A tyrosine on a β-strand stood out in the binding site, flanked by loops and by helices bearing both charged and hydrophobic side chains. The target was a GntR family transcriptional regulator from a Bacillota bacterium, and the binder was a nanobody. All structures and changes in binding described here were predicted, not measured.

Target sequence: MDIVLSSKSPLPIYKQIEECIKSDILSRKLKGDEPLPSIRQLASSLKISVITIKNAYEELEKDGFIYSCPGKGFYVCFFTEAQLRLYKKAIVKQTIENQMSYLRPMGISEEEIKDVFKNVK

Starting nanobody: QVQLVESGGGLAKPGGSLRLSCVATGTIIRGNILGWYRQAPGKDRELVAEITSSKYLDYADSVKGRFTISRDDAKNAVYLQMSDLKSEDTAVYYCNIQLLRRRPSGQPGGDYWGQGTRVTVSS

Predicted structure:
């Protein structure tokens, strides 16, 4: 698991950690039922506060990407291929909907947005 | 023993509304995938809506904008709000839970279904 943090990112550190782990889960770099480092281990490794790692893990657990086992630590959720596709499809839909909600009050039409998407690579 | 109990089905007129409820016992729904499926006479069971965590939703094209899935993890329940009902929505509606596999805790995973609740839309 490789976590790359950037001071140039507009995201808080805990959010950057969350996104790195989420990306590794969705790409299967982290496999289902694989153990994650303890909060203290990861905090020490990244030289970041325990609270920051705890917040990232709590958000990942809340969003259903990791789970905890009492006395054993945190683990990556196991998804079948169909389940993984459901999560990816839903993330795409939510991301697009959020952008549309941001753009629509600016008077940008859905037709203008669709024309831009025809050229997105 | 995992059990799912649907309720809220019945007769509705075109353009009407119904709210389906599904309560799970024998497991917790938090962290698992929940869905509503339907089966019209002579047809295969088809997906209506799915919800993962509280954030991620998917709908069949035929119900988008008319149906809303939601979950209440504290009540161990999942709901389907159906609006602008059409005759084509007539079917038996089934609640589904996909328990995620969690080997370190001994949870094998599984796919569980309710008994179904009938929805009939006719004039």
């Amino acid at each position: 698991m490789d976590i790359v943090l950037s001071s140039k990112s507009p995201l808080p550190i805990y959010k950057q950690i969350e996104e790195c782990i989420k990306s590794d889960i969705l790409s299967r770099k982290l496999k289902g039922d694989e153990p994650l480092p303890s909060i203290r281990q990861l905090a020490s490794s990244l030289k970041i506060s325990v609270i920051t790692i705890k917040n990232a893990y709590e958000e990942l657990e809340k969003d259903g990407f990791i789970y905890s086992c009492p006395g054993k630590g945190f683990y990556v959720c196991f998804f079948t291929e169909a389940q993984l596709r459901l999560y990816k499809k839903a993330i795409v839909k939510q991301t697009i909907e959020n952008q549309m909600s941001y753009l629509r009050p600016m008077g940008i039409s859905e037709e203008e947005i669709k024309d831009v998407f025809k050229n997105v690579k | 023993q995992v059990q799912l109990v649907e309720s809220g089905g019945g007769l509705a007129k075109p353009g009407g509304s119904l709210r389906l409820s599904c309560v799970a016992t024998g497991t917790i729904i938090r962290g698992n995938i929940l869905g509503w499926y339907r089966q019209a006479p002579g047809k295969d069971r088809e997906l209506v809506a799915e919800i993962t965590s509280s954030k991620y939703l998917d709908y069949a094209d035929s119900v988008k904008g008319r149906f809303t899935i939601s979950r209440d993890d504290a009540k161990n329940a999942v709901y389907l709000q159906m609006s602008d009902l059409k005759s084509e929505d007539t079917a038996v509606y089934y609640c589904n839970i996909q328990l995620l596999r969690r080997r370190p805790s001994g949870q094998p995973g599984g796919d569980y279904w309710g008994q179904g609740t009938r929805v009939t839309v006719s004039s």

Residues were numbered sequentially along each chain, not by an antibody scheme. Each round mutated the baseline, the best nanobody up to that point.

## Round 1: Y56S and S105A

Binder Tyr56, in CDR2, lay against target Phe65, Tyr87, Ala90 and Ile91, while Ser105, in CDR3, grazed Cys69. Against the baseline, Y56S with S105A was predicted to leave binding about unchanged. Ser56 retained only Ala90, and Ala105 remained peripheral. The contacts did not explain why losing the ring cost so little.

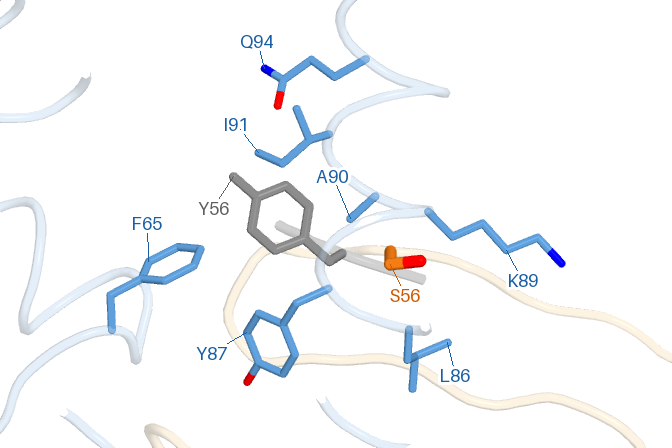
Y56S near target Phe65, Tyr87, Ala90 and Ile91, with the old side chain gray, the new one orange and target residues blue. In every panel, a dashed line is a polar contact in that particular model; the text goes by what most predictions agree on, which may be fewer bonds.

## Round 2: T52R, Y56N and D58H

In CDR2, Thr52 touched target Leu86 and Tyr87, Tyr56 covered the neighboring hydrophobic patch, and Asp58 formed salt bridges with Lys89 and Lys93. Together, the mutations greatly hindered predicted binding. No reliable pose emerged. A bulky cation beside Leu86 and the loss of an acid facing lysines were both plausible causes.

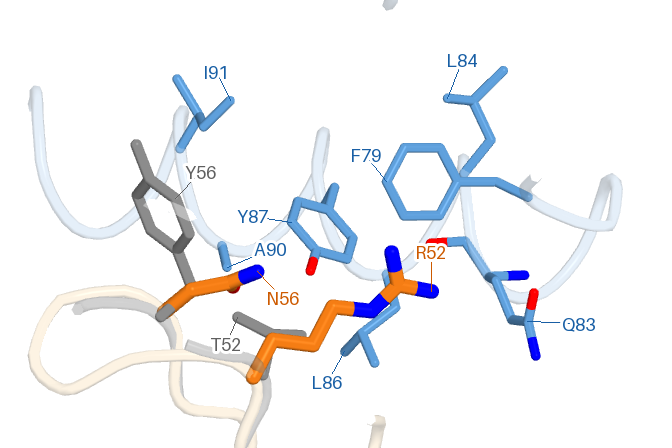
Y56N and T52R laid onto the earlier pose, near target Leu86, Tyr87, Ala90 and Ile91.

## Round 3: Y56R, D58E and P104S

Alongside Tyr56 and Asp58, this round altered CDR3 Pro104, which touched target Asp33 and Tyr75 and made a backbone hydrogen bond to Lys72. Modelled binding was sharply diminished, and the pose shifted. Glu58 kept the salt bridges, and Ser104 gained a backbone bond to Tyr67. Arg56 reached Ala90 and Gln94 but left the aromatic residues, perhaps because its charge suited that patch poorly.

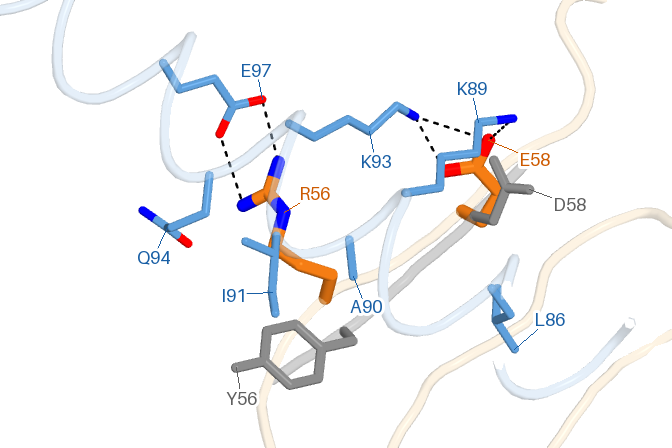
Y56R and D58E near target Lys89, Ala90, Lys93 and Gln94.

## Round 4: D58G and S105H

Binder Asp58 paired with target Lys89 and Lys93, whereas Ser105 only brushed Cys69. The double mutant was predicted to be a poorer binder. His105 lay along Tyr67, Ser68 and Cys69 and hydrogen-bonded to the Ser68 backbone. However, Gly58 made no stable contact, and binder Lys55 lost its salt bridge to Asp63. The missing charge pairs probably outweighed the gain.

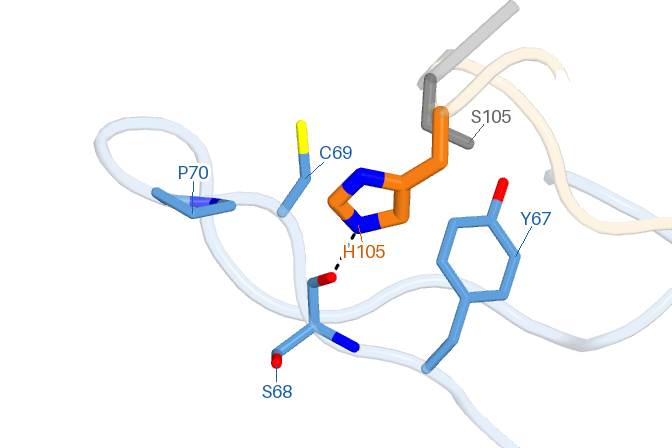
S105H beside target Tyr67, Ser68 and Cys69.

## Round 5: T52I and P104Y

Binder Thr52 rested on target Leu86 and Tyr87, and Pro104 on Asp33 and Tyr75. The two mutations helped predicted binding and became the new baseline. Ile52 offered the same neighbors a more hydrophobic surface. Tyr104 added contact with Tyr67 and exchanged the Lys72 backbone bond for one to Tyr67, plausibly using the amide hydrogen that proline lacks.

Elsewhere, binder Arg103 also bonded to Tyr67, Ser53 to Asp63 and Tyr56 to Lys22, while Lys55 paired with Glu18. Neither mutation could be credited alone.

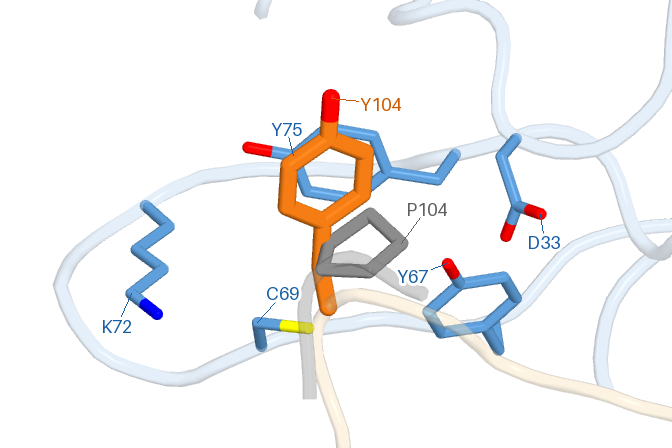
P104Y among target Asp33, Tyr67, Lys72 and Tyr75.

## Round 6: S53Y and Y56F

The CDR2 hydroxyls of Ser53 and Tyr56 hydrogen-bonded to target Asp63 and Lys22, respectively. With both residues replaced, computed binding was diminished. Tyr53 lay against Tyr87, and Phe56 against Tyr87, Ala90, Ile91 and Gln94. Both hydrogen bonds and the salt bridge to Glu18 disappeared, suggesting that the larger residue at 53 may have displaced the loop from its polar partners.

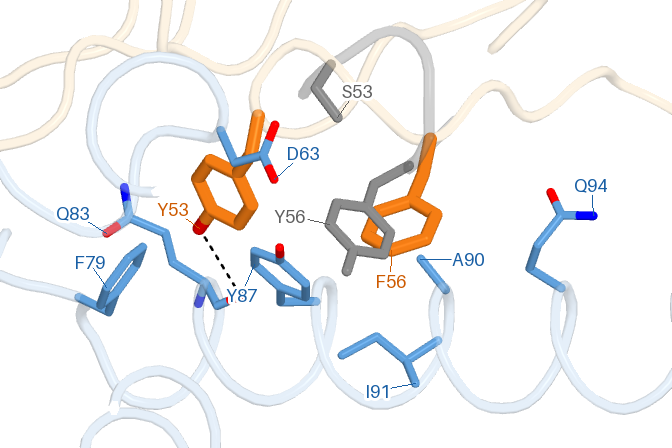
Y56F and S53Y near target Asp63, Tyr87, Ala90 and Ile91.

## Round 7: Q98E and S105T

In CDR3, Gln98 hydrogen-bonded to target Gln83, and Ser105 now touched Tyr67. The mutant was predicted to bind about as well as the baseline. Glu98 kept the bond, as a carboxylate can with an amide donor, and Thr105 extended to Cys69. These modest changes apparently added little, and the baseline stood.

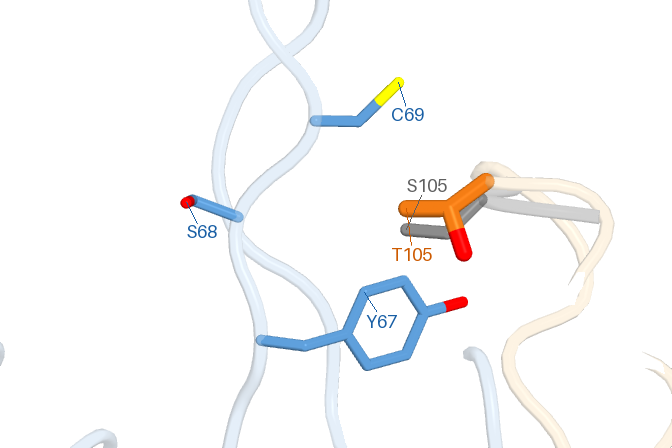
S105T beside target Tyr67, Ser68 and Cys69.

## Round 8: G31N and Y56K

CDR1 Gly31 skirted target Glu61, Lys62 and Gly64, while Tyr56 bonded to Lys22 and touched Asp63, Phe65, Ala90 and Ile91. This pair hindered predicted binding. Asn31 remained marginal. Lys56 kept Ala90 and Ile91 but placed a positive charge near Lys22, so repulsion was a likely contributor.

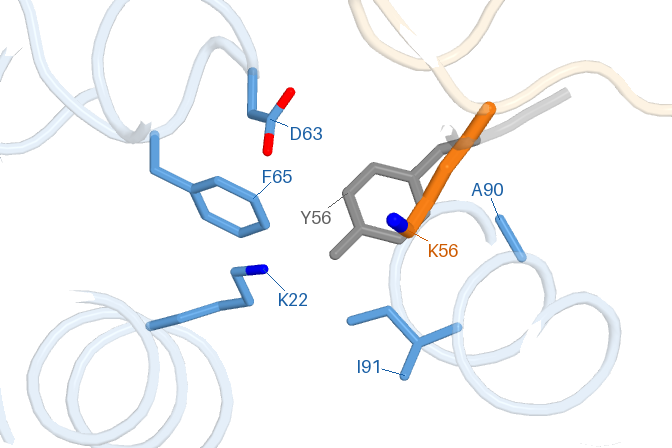
Y56K near target Lys22, Phe65, Ala90 and Ile91.

## Round 9: Y56W and L99I

Binder Tyr56 spanned target Lys22 and the hydrophobic patch, and CDR3 Leu99 made only slight contact with Gln83. Modelled binding was essentially preserved. Trp56 touched just Ala90 and Ile91, and Ile99 had no persistent partner. As with Ser56, the lost contacts cost unexpectedly little, suggesting that tyrosine was not indispensable.

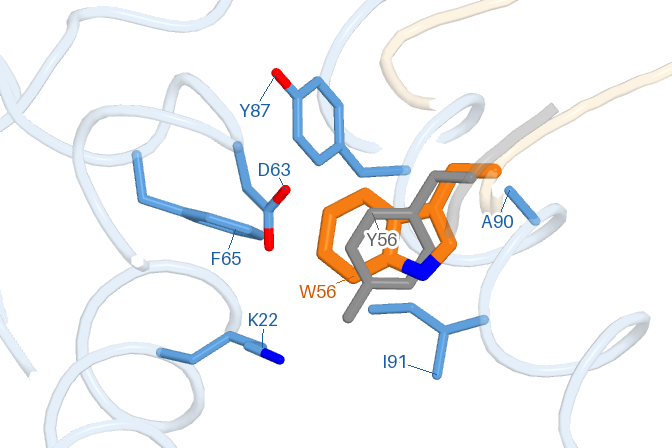
Y56W near target Lys22, Phe65, Ala90 and Ile91.

## Round 10: G31W, L100P and R102L

Binder Gly31 sat at the margin, Leu100 touched target Cys77 and Phe79, and Arg102 leaned on Tyr67. The triple mutant was predicted to be neither a better nor a poorer binder. Trp31 found no lasting contact, Pro100 kept Phe79, and Leu102 touched Tyr67 and Cys77. A new salt bridge from binder Arg30 to Glu61 may have offset lost bonds to Glu18 and Lys22.

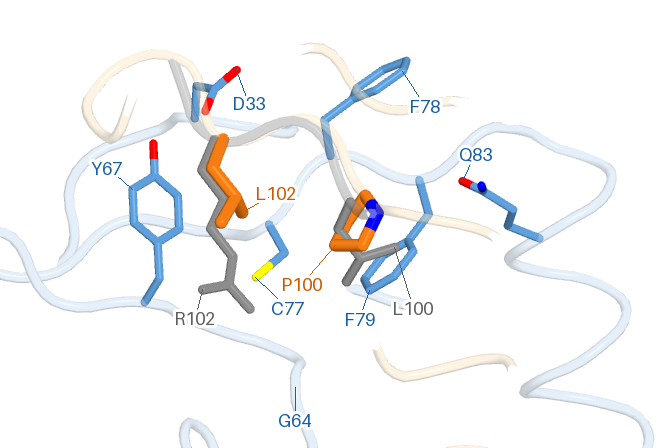
L100P and R102L near target Tyr67, Cys77 and Phe79.

## Round 11: I33V, E50T and S105L

CDR1 Ile33 contacted target Gln83, Leu86 and Tyr87, CDR2 Glu50 touched Leu86, and Ser105 touched Tyr67. These mutations were about neutral for predicted binding. The shorter Val33 and Thr50 scarcely reached Leu86, while Leu105 covered Tyr67 and Cys69. Gains on the strand possibly balanced losses on the helix.

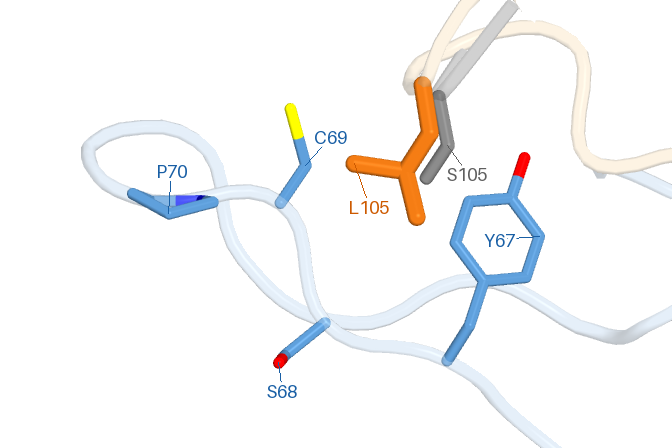
S105L beside target Tyr67, Ser68 and Cys69.

## Round 12: G31Q, Y56F and R101N

Binder Gly31 lay near target Glu61, Tyr56 bonded to Lys22, and CDR3 Arg101 paired with Asp33 and touched Phe78. Computed binding was diminished. Gln31 gained a hydrogen bond to the Glu61 backbone, but Phe56 lost Lys22, Asp63 and Phe65, and Asn101 kept only Phe78. The combined polar losses may have been responsible.

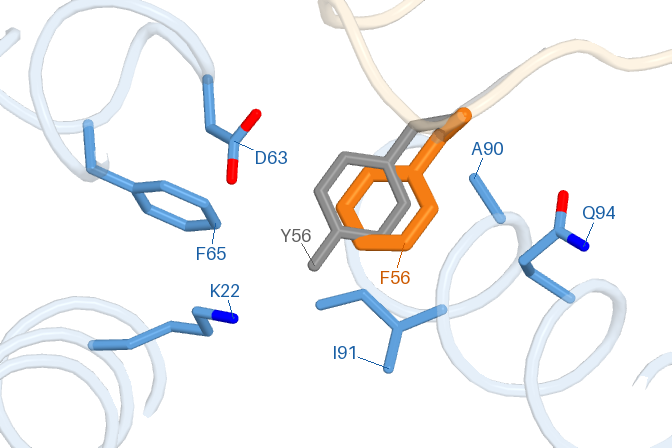
Y56F near target Lys22, Asp63, Phe65, Ala90 and Ile91.

## Round 13: I33K and S53A

Binder Ile33 lay against the helix carrying target Gln83, Leu86 and Tyr87, and Ser53 bonded to Asp63. The pair was predicted to leave binding much the same. Lys33 touched only Leu86, and Ala53 settled against Phe65 and Tyr87. A new bond from binder Ser54 to the Lys62 backbone perhaps helped compensate for the missing hydroxyl.

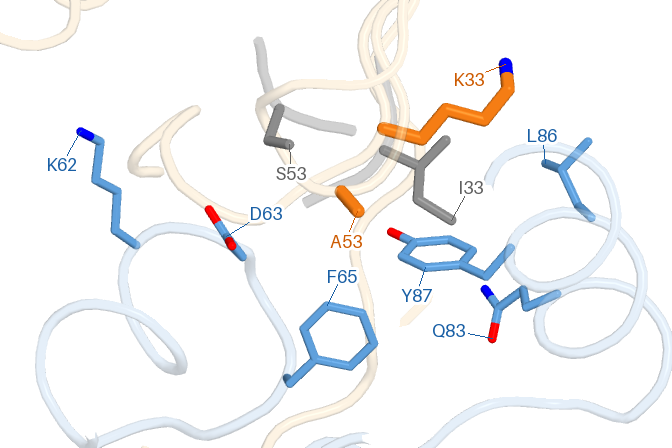
I33K and S53A near target Asp63, Phe65, Leu86 and Tyr87.

## Round 14: R102H and Y104S

Binder Arg102 touched target Tyr67, and Tyr104 contacted Asp33, Tyr67 and Tyr75. The mutations had no clear effect on predicted binding. His102 stayed on Tyr67, while Ser104 kept both tyrosine contacts and the backbone bond to Tyr67. This suggested that the main chain at 104 mattered more than the ring.

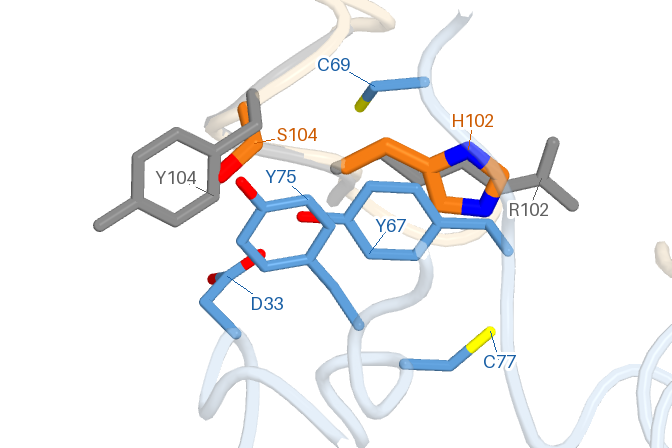
Y104S and R102H near target Asp33, Tyr67 and Tyr75.

## Round 15: L100F, R103Y and Y104P

Binder Leu100 touched target Cys77 and Phe79. Arg103 made backbone bonds to Asp33 and Tyr67, and Tyr104 made one to Tyr67. Modelled binding was weakened. Phe100 touched Phe79 and Gln83, Tyr103 lost the Asp33 bond, and Pro104 lost the Tyr67 bond. Poorer backbone pairing was a plausible cause, although binder Asp58 also lost Lys93.

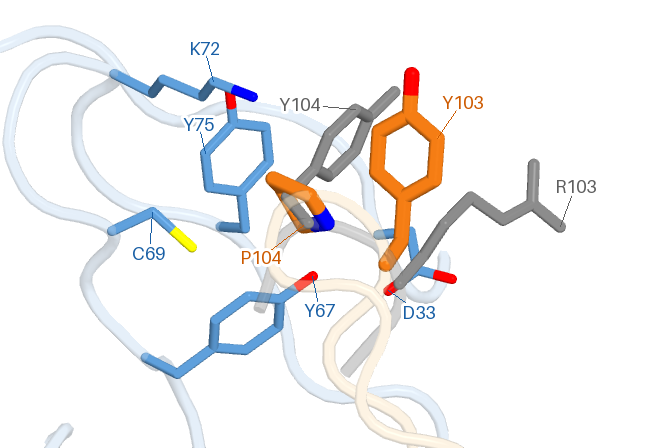
Y104P and R103Y near target Asp33, Tyr67, Lys72 and Tyr75.

## Round 16: I52V and S53D

Binder Ile52 rested on target Leu86 and Tyr87, and Ser53 bonded to Asp63. The resulting nanobody was predicted to be a poorer binder. Val52 kept the same partners, but Asp53 set one carboxylate beside another. That repulsion probably disturbed CDR2, where Tyr56 lost Lys22, Asp63 and Phe65.

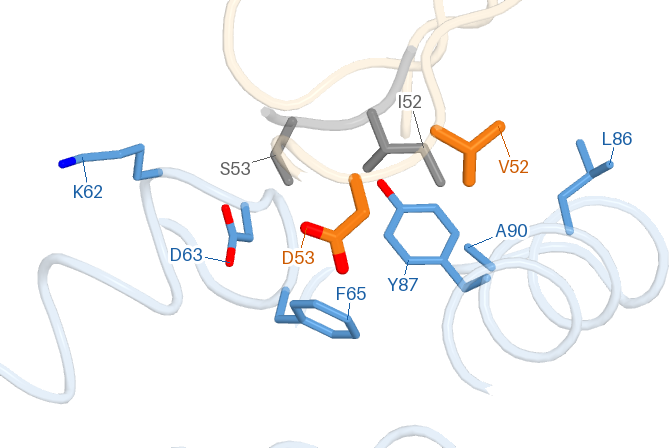
I52V and S53D near target Asp63, Leu86 and Tyr87.

## Round 17: I33L, Q98E and S105T

Binder Ile33 contacted target Gln83, Leu86 and Tyr87, Gln98 bonded to Gln83, and Ser105 touched Tyr67. The combination greatly helped predicted binding and became the baseline. Leu33 kept only Gln83, Glu98 moved to Thr80, and Thr105 touched Tyr67 and Cys69. Binder Ile52 gained Asp63 and Gln83, and Tyr56 traded Ile91 for Tyr87, while Asp58 lost Lys93.

Because Q98E with S105T had been neutral in round 7, I33L made the difference, at least in their presence. Moving the side-chain branch away from the backbone may have let CDR2 seat more closely.

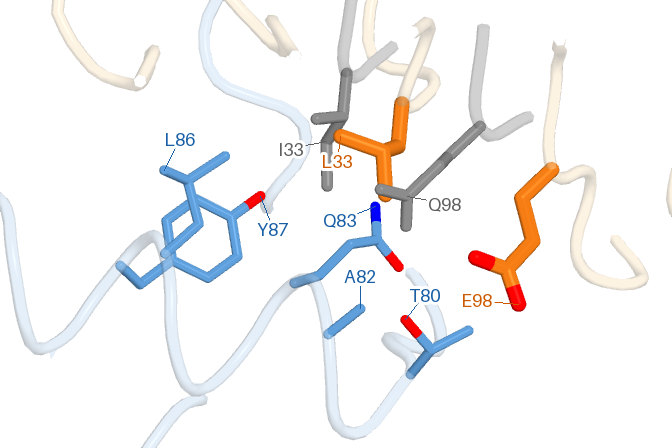
I33L and Q98E near target Thr80, Gln83, Leu86 and Tyr87.

## Final design and target preferences

The best design carried I33L, T52I, Q98E, P104Y and S105T. It had a confidently modelled interface and was predicted to bind far better than the starting nanobody.

Final nanobody: QVQLVESGGGLAKPGGSLRLSCVATGTIIRGNLLGWYRQAPGKDRELVAEIISSKYLDYADSVKGRFTISRDDAKNAVYLQMSDLKSEDTAVYYCNIELLRRRYTGQPGGDYWGQGTRVTVSS

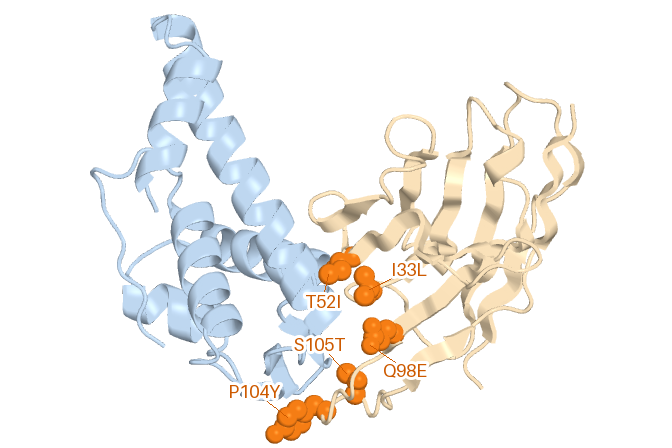
The final complex, with the target pale blue, the binder pale orange and side chains that differ from the start as orange spheres.

The predictions favored an interface with two main parts. Against the target helix bearing Gln83, Leu86 and Tyr87, they favored leucine at binder position 33 and isoleucine at 52. Around these, the preferred arrangement had a small uncharged residue at 53 near Asp63, Lys55 facing Glu18, Glu59 and Asp63, and Asp58 facing Lys89. Tyrosine at 56 linked Lys22 to the hydrophobic patch, although serine and tryptophan were tolerated.

At target Asp33, Tyr67 and Tyr75, the predictions favored backbone hydrogen bonds from binder positions 103 and 104, with tyrosine or serine at 104. Nearby, Leu100 covered Phe78, Phe79 and Thr80, and Glu98 touched Thr80, while positions 102 and 105 accepted varied side chains.

The features to avoid, inferred from combined mutations, were arginine at 52, an acid or bulky ring at 53, a positive charge or phenylalanine at 56, replacement of Asp58, and proline at 104.